# Varying a minibinder against a DUF4440 protein

The target was a DUF4440 domain-containing protein from Actinomycetes. The site considered here lay in its surface loops, and the binder was a helical minibinder of 85 residues.

Target sequence: MGDQEQVSTDQRDERGVRQALSRIADAWAAGDADGYARQFSQDADYTAFDGTRMAGRQAIADGHRALFRGIMKGSRMTMEQPSIRFVTDDVAVVCALGGIVMRWQGDRTRPSAKRRSSVTFVFLREGDDWLATAFQNTRYRPFANTLPGKLATLSSRDG

Starting binder: SGEEEARRARILKIYTKEATAFIATMKAQIVALKAAGKLEKAHDVISLLALVQAELEASKVKPPTQEDLELLRQMQTYVKNFVNP

Folding the sequences together gives this model.
Amino acid sequence: MGDQEQVSTDQRDERGVRQALSRIADAWAAGDADGYARQFSQDADYTAFDGTRMAGRQAIADGHRALFRGIMKGSRMTMEQPSIRFVTDDVAVVCALGGIVMRWQGDRTRPSAKRRSSVTFVFLREGDDWLATAFQNTRYRPFANTLPGKLATLSSRDG
Amino acid sequence: SGEEEARRARILKIYTKEATAFIATMKAQIVALKAAGKLEKAHDVISLLALVQAELEASKVKPPTQEDLELLRQMQTYVKNFVNP
């Protein structure tokens, strides 16, 4: 009895978190900066792939508005192999491989190697919905092969 | 290996030539699109121009891959009909 009910509850909660991930991706694809930000809690911490931090829903909206009208126009967020772990009944941590498929890539479902990311979300339950309260995006870019990485080697010698 | 270095050198040469030509094409396209009143398409090409210019500069530090060349060609195809639909 309890094991079956626990599995059914976990399945419902997992579907809720997956629906939240879908809403995030749909808002990105729509280029809707305010709708995108509304999938995050009012005080969410958002760290973009380059380390830029957006604190709070309004900063997330403001930070994405120009991107969605410019270079990210028509782009699509992807997410693969999401692992969902419930820390409590009301808190879920999601780790996924993902990235962005750009508008010139046609019907591709996978991002190019340079636009793949490792992402982490922390979701909070709010009623029957889940909102992201933290987000971290890290692109795979071996530090030694980046311009900053090469410059850091030279700079450490000069002080 | 020596074969991989030769392959990368060939890719870099092709990439540099195609990116340089594409930059010139996009600059001309932006002018033509603005003159035709197609401002949203012009802004689309402006954002691509900035990206390709940055990628060409980055190629001086890290040689491009075959995937980079394919992505450049996808961008070329994407804007091909903006002026002549």
């Amino acid at each position: 009895m309890g094991d079956q009910e626990q599995v059914s509850t976990d399945q419902r909660d997992e579907r809720g978190v997956r629906q939240a991930l879908s809403r995030i991706a749909d808002a990105w694809a729509a280029g809707d900066a305010d709708g995108y930000a509304r999938q995050f809690s009012q005080d969410a911490d958002y760290t973009a792939f380059d380390g830029t931090r957006m604190a709070g829903r309004q900063a997330i909206a403001d930070g994405h508005r120009a991107l969605f009208r410019g270079i990210m126009k028509g782009s699509r967020m992807t997410m693969e192999q999401p692992s969902i772990r419930f820390v409590t009944d009301d808190v879920a941590v999601v780790c996924a491989l993902g990235g962005i498929v750009m508008r010139w890539q046609g019907d591709r479902t996978r991002p190019s190697a340079k636009r793949r990311s490792s992402v982490t979300f922390v979701f909070l339950r709010e009623g029957d919905d889940w909102l992201a309260t933290a987000f971290q995006n890290t692109r795979y870019r071996p530090f030694a092969n980046t311009l900053p990485g090469k410059l850091a080697t030279l700079s450490s010698r000069d002080g | 290996s020596g074969e991989e270095e030769a392959r990368r050198a060939r890719i870099l040469k092709i990439y540099t030539k195609e990116a340089t030509a594409f930059i010139a094409t996009m600059k001309a396209q932006i002018v033509a699109l603005k003159a035709a009143g197609k401002l949203e398409k012009a802004h689309d090409v402006i954002s691509l121009l900035a990206l390709v210019q940055a990628e060409l500069e980055a190629s001086k530090v890290k040689p491009p891959t075959q995937e980079d060349l394919e992505l450049l060609r996808q961008m070329q195809t994407y804007v091909k009909n903006f002026v002549n639909p």

The target's loops at this site ran through Gly70 to Lys73 and Met102 to Arg115. All structures and outcomes below were predicted by a model; none was measured. In each round, a script applied mutations to the running best, initially the starting binder.

## Round 1: L48A + E67K

The L48A + E67K variant looked, in the prediction, like a worse binder than the running best. It shortened a hydrophobic side chain on helix 2 and reversed a charge on helix 3. Neither it nor the starting binder could be placed reliably on the target, so no contacts explained the loss. The pair was dropped.

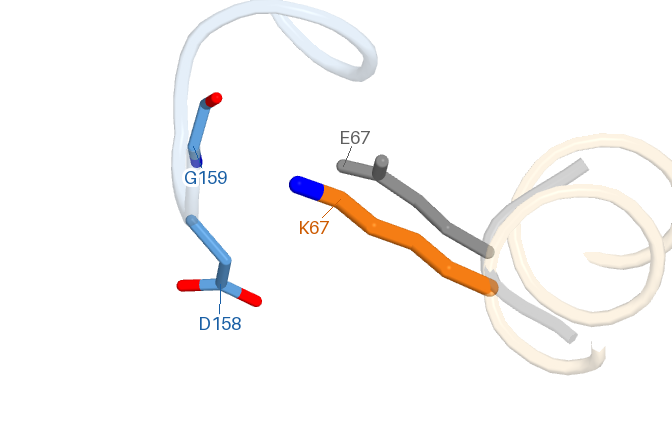
E67K near target Asp158 and Gly159, with the old binder laid onto the new pose, the old side chain gray, the new one orange and target residues blue. These views use one predicted model apiece and draw its polar contacts as dashes; the discussion ignores those that don't recur across predictions.

## Round 2: D44W + Y78E

Variant D44W + Y78E, assessed against the target, showed a predicted loss in affinity. Helix 2 traded a small acid for a bulky aromatic, while helix 3 traded an aromatic for an acid. The binding geometry remained uncertain, and neither mutation was kept.

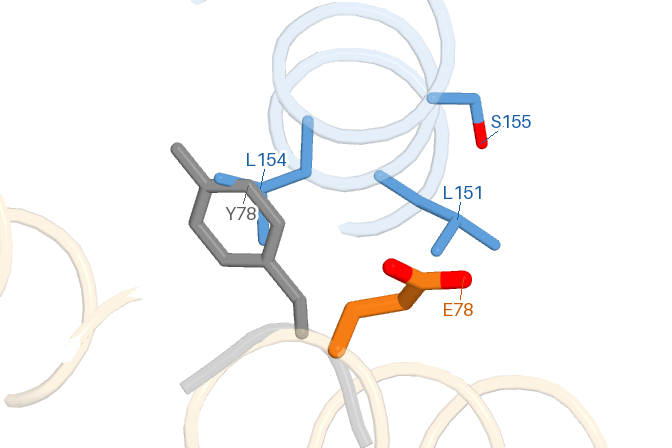
Y78E near target Leu151, Leu154 and Ser155, with the old binder laid onto the new pose.

## Round 3: D44R + L71V

After D44R + L71V, the binder was expected to hold the target more loosely than the running best did. The charge at position 44 was reversed, and a leucine on helix 3 became valine, which generally suits helices less well. No dependable pose showed which mattered, and both were discarded.

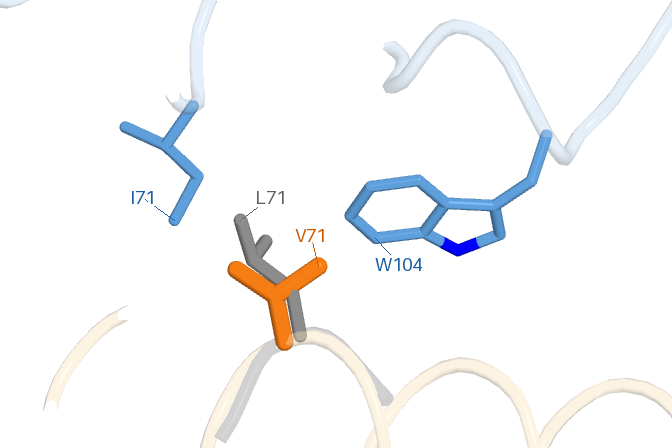
L71V near target Ile71 and Trp104, with the old binder superimposed on the new pose.

## Round 4: Q74H + Y78Q

The model indicated that Q74H + Y78Q weakened the interface. These positions lay a turn apart on helix 3, where one gained a ring and the other lost one. Their target partners could not be identified, and the starting binder stayed.

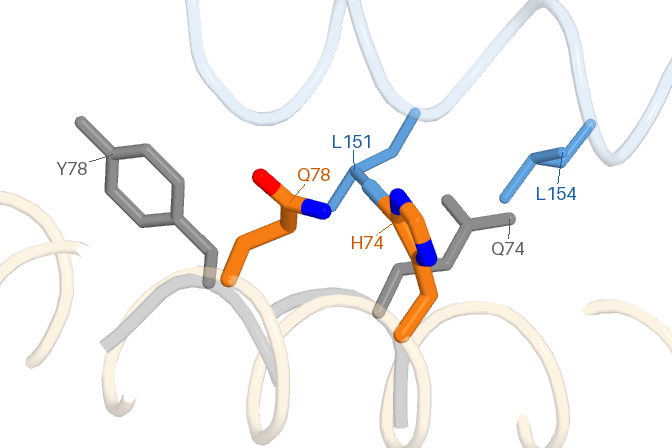
Q74H + Y78Q near target Leu151 and Leu154, with the old binder laid onto the new pose.

## Round 5: E55Y + Q74V

The binder was altered by E55Y + Q74V, and its predicted grip loosened. Helix 2 lost a negative charge and helix 3 a polar amide. The more hydrophobic replacements brought no well-defined binding mode and were set aside.

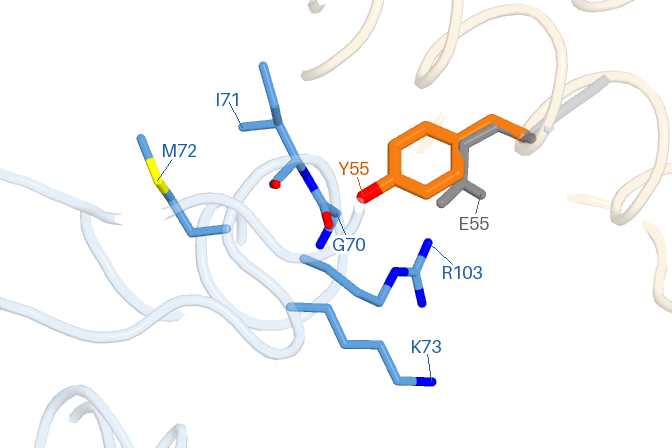
E55Y near target Gly70 to Lys73 and Arg103, with the old binder overlaid on the new pose.

## Round 6: D44V + Q74Y

The D44V + Q74Y variant was modelled as a poorer binder than the running best. Again an acid on helix 2 and the glutamine on helix 3 gave way to more hydrophobic residues. Its placement was too uncertain to reveal a cause, and it was not retained.

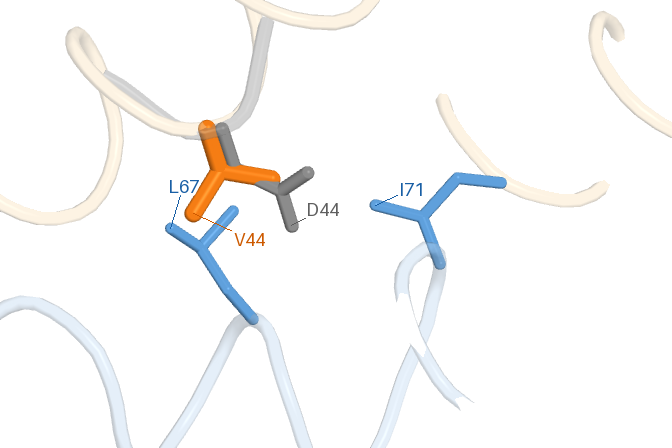
D44V near target Leu67 and Ile71, with the old binder laid onto the new pose.

## Round 7: L51P + M75W

For L51P + M75W, the computed result was a loss in affinity. Proline lacks a backbone amide hydrogen and may have disturbed helix 2, while tryptophan added bulk to helix 3. There were no trustworthy contacts to test either explanation, and the pair was dropped.

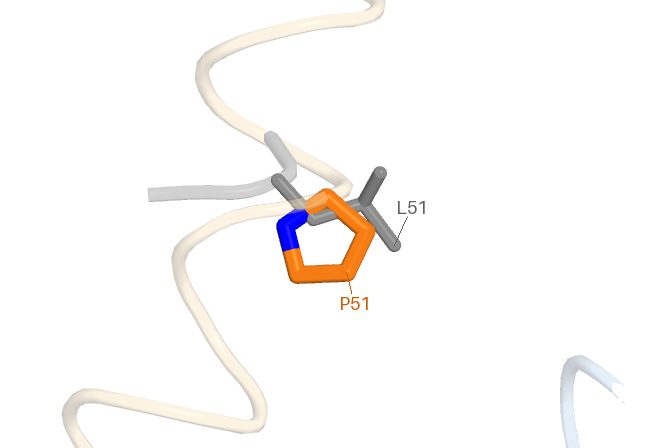
L51P, with the old binder laid onto the new pose and no target residue near enough to draw.

## Round 8: Q74T + Y78W

After Q74T + Y78W, the binder was predicted to hold on about as tightly as the running best. On helix 3, position 74 stayed polar and position 78 aromatic, which may explain the tolerance. The pose was still unresolved, and the starting binder was retained.

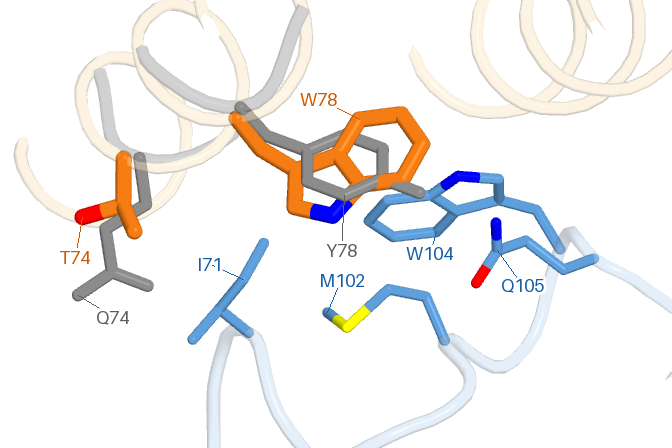
Q74T + Y78W near target Ile71, Met102, Trp104 and Gln105, with the old binder overlaid on the new pose.

## Round 9: L71Y + Q74L

According to the model, L71Y + Q74L left binding about where it was. An aromatic ring and a hydrophobic side chain on successive turns of helix 3 did not settle the binder into a definite position. Neither was carried forward.

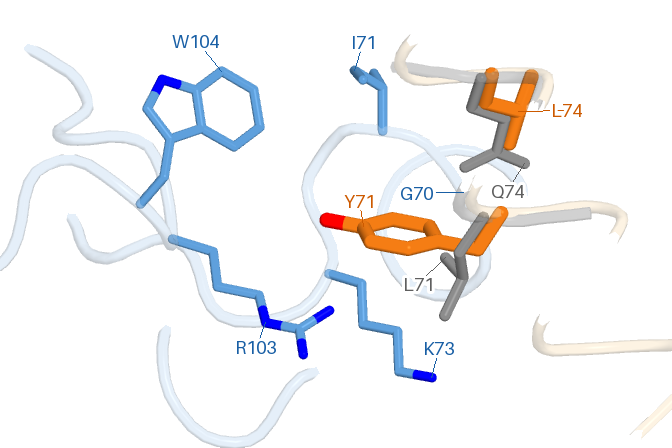
L71Y + Q74L near target Ile71, Lys73, Arg103 and Trp104, with the old binder laid onto the new pose.

## Round 10: Q29D + L71E

The binder was altered by Q29D + L71E, and its predicted grip tightened greatly. Where the starting binder had no reliable placement, this variant had a defined interface. Binder Glu71, on helix 3, packed against target Trp104, hydrogen-bonded to it, and formed salt bridges with target Lys114 and Arg115.

Glutamate suits such surroundings: its methylene groups can lie against a ring, while its carboxylate accepts hydrogen bonds and pairs with positive charges. Leucine can offer only the packing. Binder Asp29, on helix 1, made no persistent target contact, so Glu71 was the likelier source of the gain, although the two were not tested separately. The variant became the running best, carrying both mutations forward.

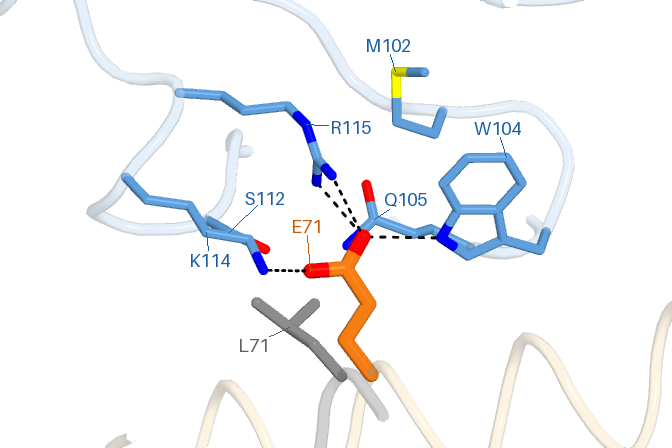
L71E among target Met102, Trp104, Gln105, Ser112, Lys114 and Arg115.

## Round 11: E67Y + E71F

The E67Y + E71F variant looked like a far worse binder than the running best in the model. Binder Glu67 had formed a salt bridge with target Arg108, rested against Ser112 and hydrogen-bonded to the backbone of Ala113. With both it and Glu71 replaced by aromatics, the binder no longer docked convincingly. Helix 3 probably needed negative charge opposite this basic loop. Both glutamates stayed.

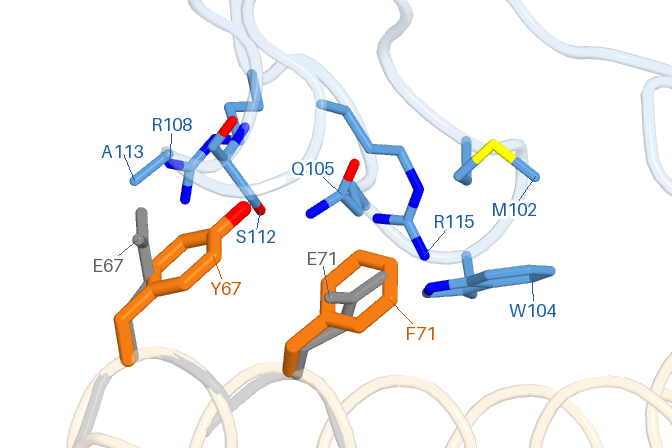
E67Y + E71F laid onto the earlier design's pose, near target Trp104, Arg108, Ser112, Ala113 and Arg115.

## Round 12: E40Y + M75Y

Variant E40Y + M75Y showed a large loss in predicted affinity. On helix 2, Glu40 had only grazed target Lys73, and Tyr40 found no lasting partner. On helix 3, Tyr75 preserved the packing of Met75 against target Trp104 and added hydrogen bonds to Lys114 and Arg115. These contacts did not explain the loss, a reminder that extra hydrogen bonds need not improve a design. The pair was rejected.

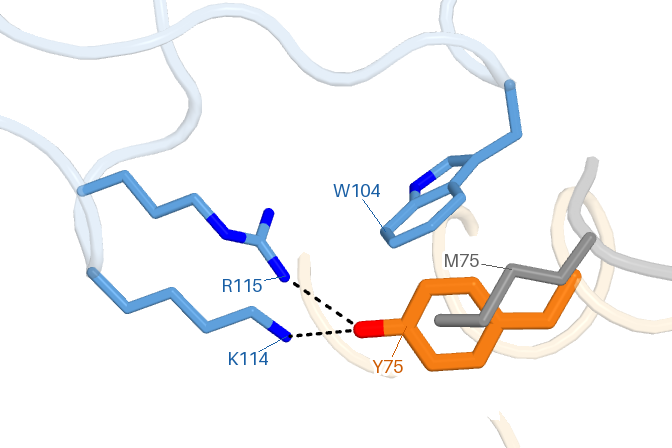
M75Y beside target Trp104, Lys114 and Arg115.

## Round 13: S47V + E71Y

After S47V + E71Y, the binder was expected to hold on far more loosely than the running best. On helix 2, Ser47 had lain against target Gly70 and Ile71, whereas valine met only the latter. Binder Tyr71 kept the hydrogen bond and packing with target Trp104 and also reached Gln105 and Ser112, but could not form the salt bridges to Lys114 and Arg115.

Elsewhere, binder Glu55 and Glu67 lost their bridges to target Arg115 and Arg108, respectively, and binder Asp44 switched from target Arg103 to Lys73. Added packing apparently could not replace the charge pairing. The running best stood.

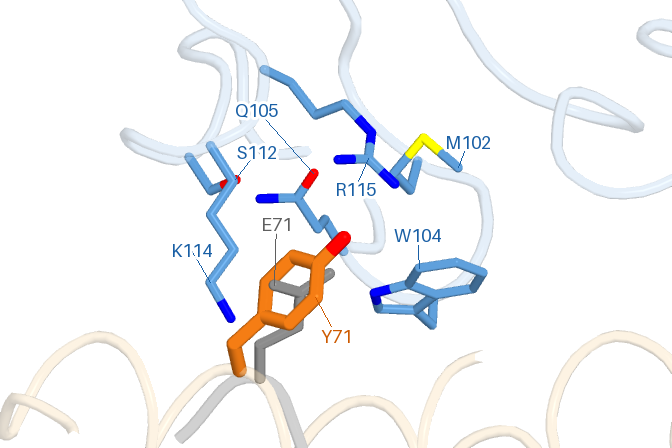
E71Y among target Trp104, Gln105, Ser112, Lys114 and Arg115.

## Round 14: L48M + M75I

The model suggested that L48M + M75I left the interface about as strong as before. Both new side chains packed against target Trp104, as the old ones had, suggesting that these positions tolerated other medium-sized hydrophobic residues. Binder Asp44 gained a salt bridge with target Lys73, while binder Tyr78 lost its hydrogen bond to target Arg103. The mutations were not adopted.

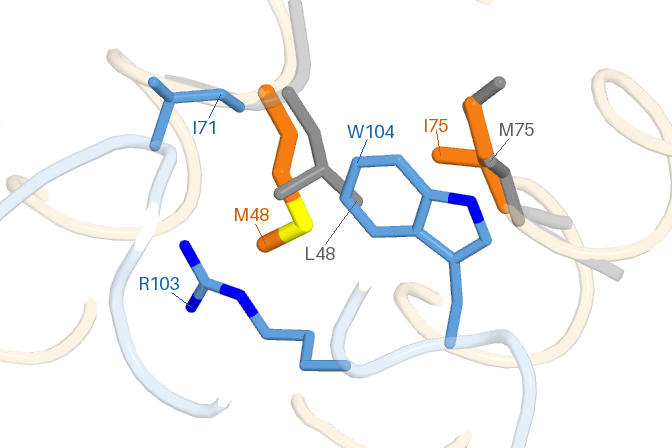
L48M + M75I beside target Ile71, Arg103 and Trp104.

## Round 15: L48W + E71L

The binder was altered by L48W + E71L, and its modelled grip loosened greatly. Binder Trp48 contacted target Arg103 as well as Trp104, but the restored Leu71 merely brushed target Gln105, Arg108 and Ser112, giving up the glutamate's links to Trp104, Lys114 and Arg115. Binder Glu67 also lost its hydrogen bond to the target Ala113 backbone, while binder Asp44 gained a bridge to target Lys73. Removal of Glu71 was the likelier cause, though tryptophan's bulk may have contributed. Neither mutation was kept.

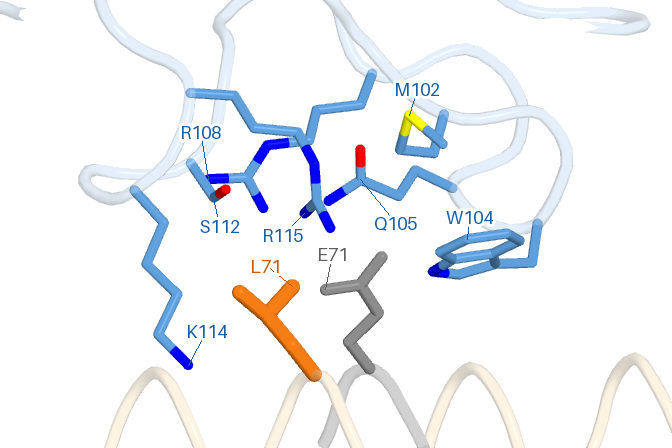
E71L near target Trp104, Gln105, Arg108, Ser112, Lys114 and Arg115.

## Round 16: L48I + F82L

The L48I + F82L variant was predicted to be a better binder than the running best. Binder Leu48 had packed against target Trp104, and Ile48 engaged Arg103 as well. Its neighbour on helix 2, Ser47, gained a hydrogen bond to that same arginine.

Isoleucine branches closer to the backbone than leucine, which may have fitted this loop better. Position 82, on helix 3, had no sustained target contact before or after, but an indirect contribution could not be excluded. Both mutations entered the new running best.

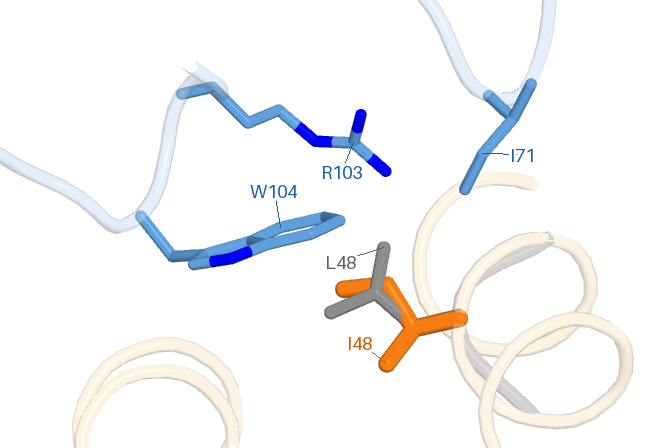
L48I beside target Ile71, Arg103 and Trp104.

## Round 17: E71P + Q74K

For E71P + Q74K, the computed outcome was a large loss in affinity. Proline removed the carboxylate that had engaged target Trp104, Lys114 and Arg115, and may have distorted helix 3. Binder Gln74 had only skimmed target Trp104 and Gln105, and lysine there added positive charge near a basic loop. The variant could not be positioned with confidence and was discarded.

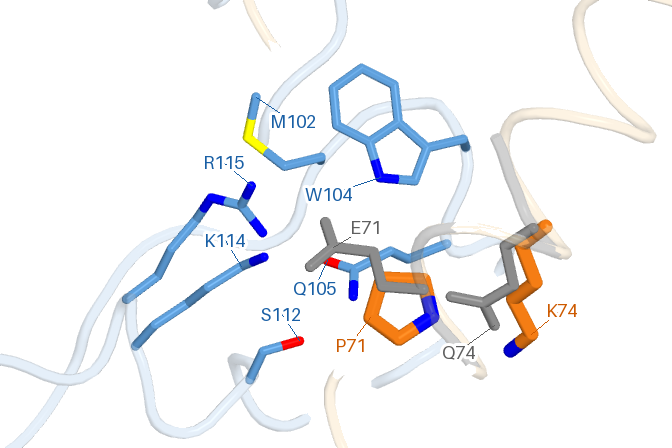
E71P + Q74K laid onto the earlier design's pose, near target Trp104, Gln105, Lys114 and Arg115.

## What the target wants from a binder

The best design overall came from round 16 and carried Q29D + L48I + L71E + F82L. It ranked far above the start, with a confidently predicted interface.

Final binder: SGEEEARRARILKIYTKEATAFIATMKADIVALKAAGKLEKAHDVISILALVQAELEASKVKPPTQEDLEELRQMQTYVKNLVNP

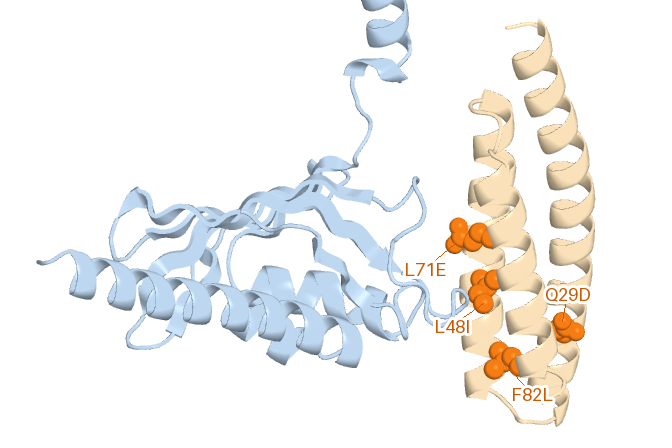
The final complex, with the target pale blue, the binder pale orange and side chains that differ from the start as orange spheres.

The predictions favored acidic side chains facing the target's basic loops. The strongest case was binder Glu71, which engaged target Trp104, Lys114 and Arg115 together. Around it, binder Glu40 paired with target Lys73, Asp44 with Arg103, Glu55 with Lys114 and Arg115, Glu67 with Arg108, and Asp68 with Lys114.

Among these charges, the predictions favored medium-sized hydrophobic residues against target Trp104: binder Ile48, Leu51 and Met75, with Leu51 also meeting target Ile71. The binder's small, polar Ser47 fitted against target Gly70 and Ile71, its aromatic Tyr78 lay against target Arg103 and Trp104, and both hydrogen-bonded to Arg103.

The predictions argued most consistently against replacing binder Glu71, since every variant that exchanged it for phenylalanine, tyrosine, leucine or proline fared far worse. Variants that removed other interface acids, put proline in a helix or placed large aromatics at binder positions 48 or 75 also lost ground. Because mutations always came in pairs, these preferences at single positions remained inferences.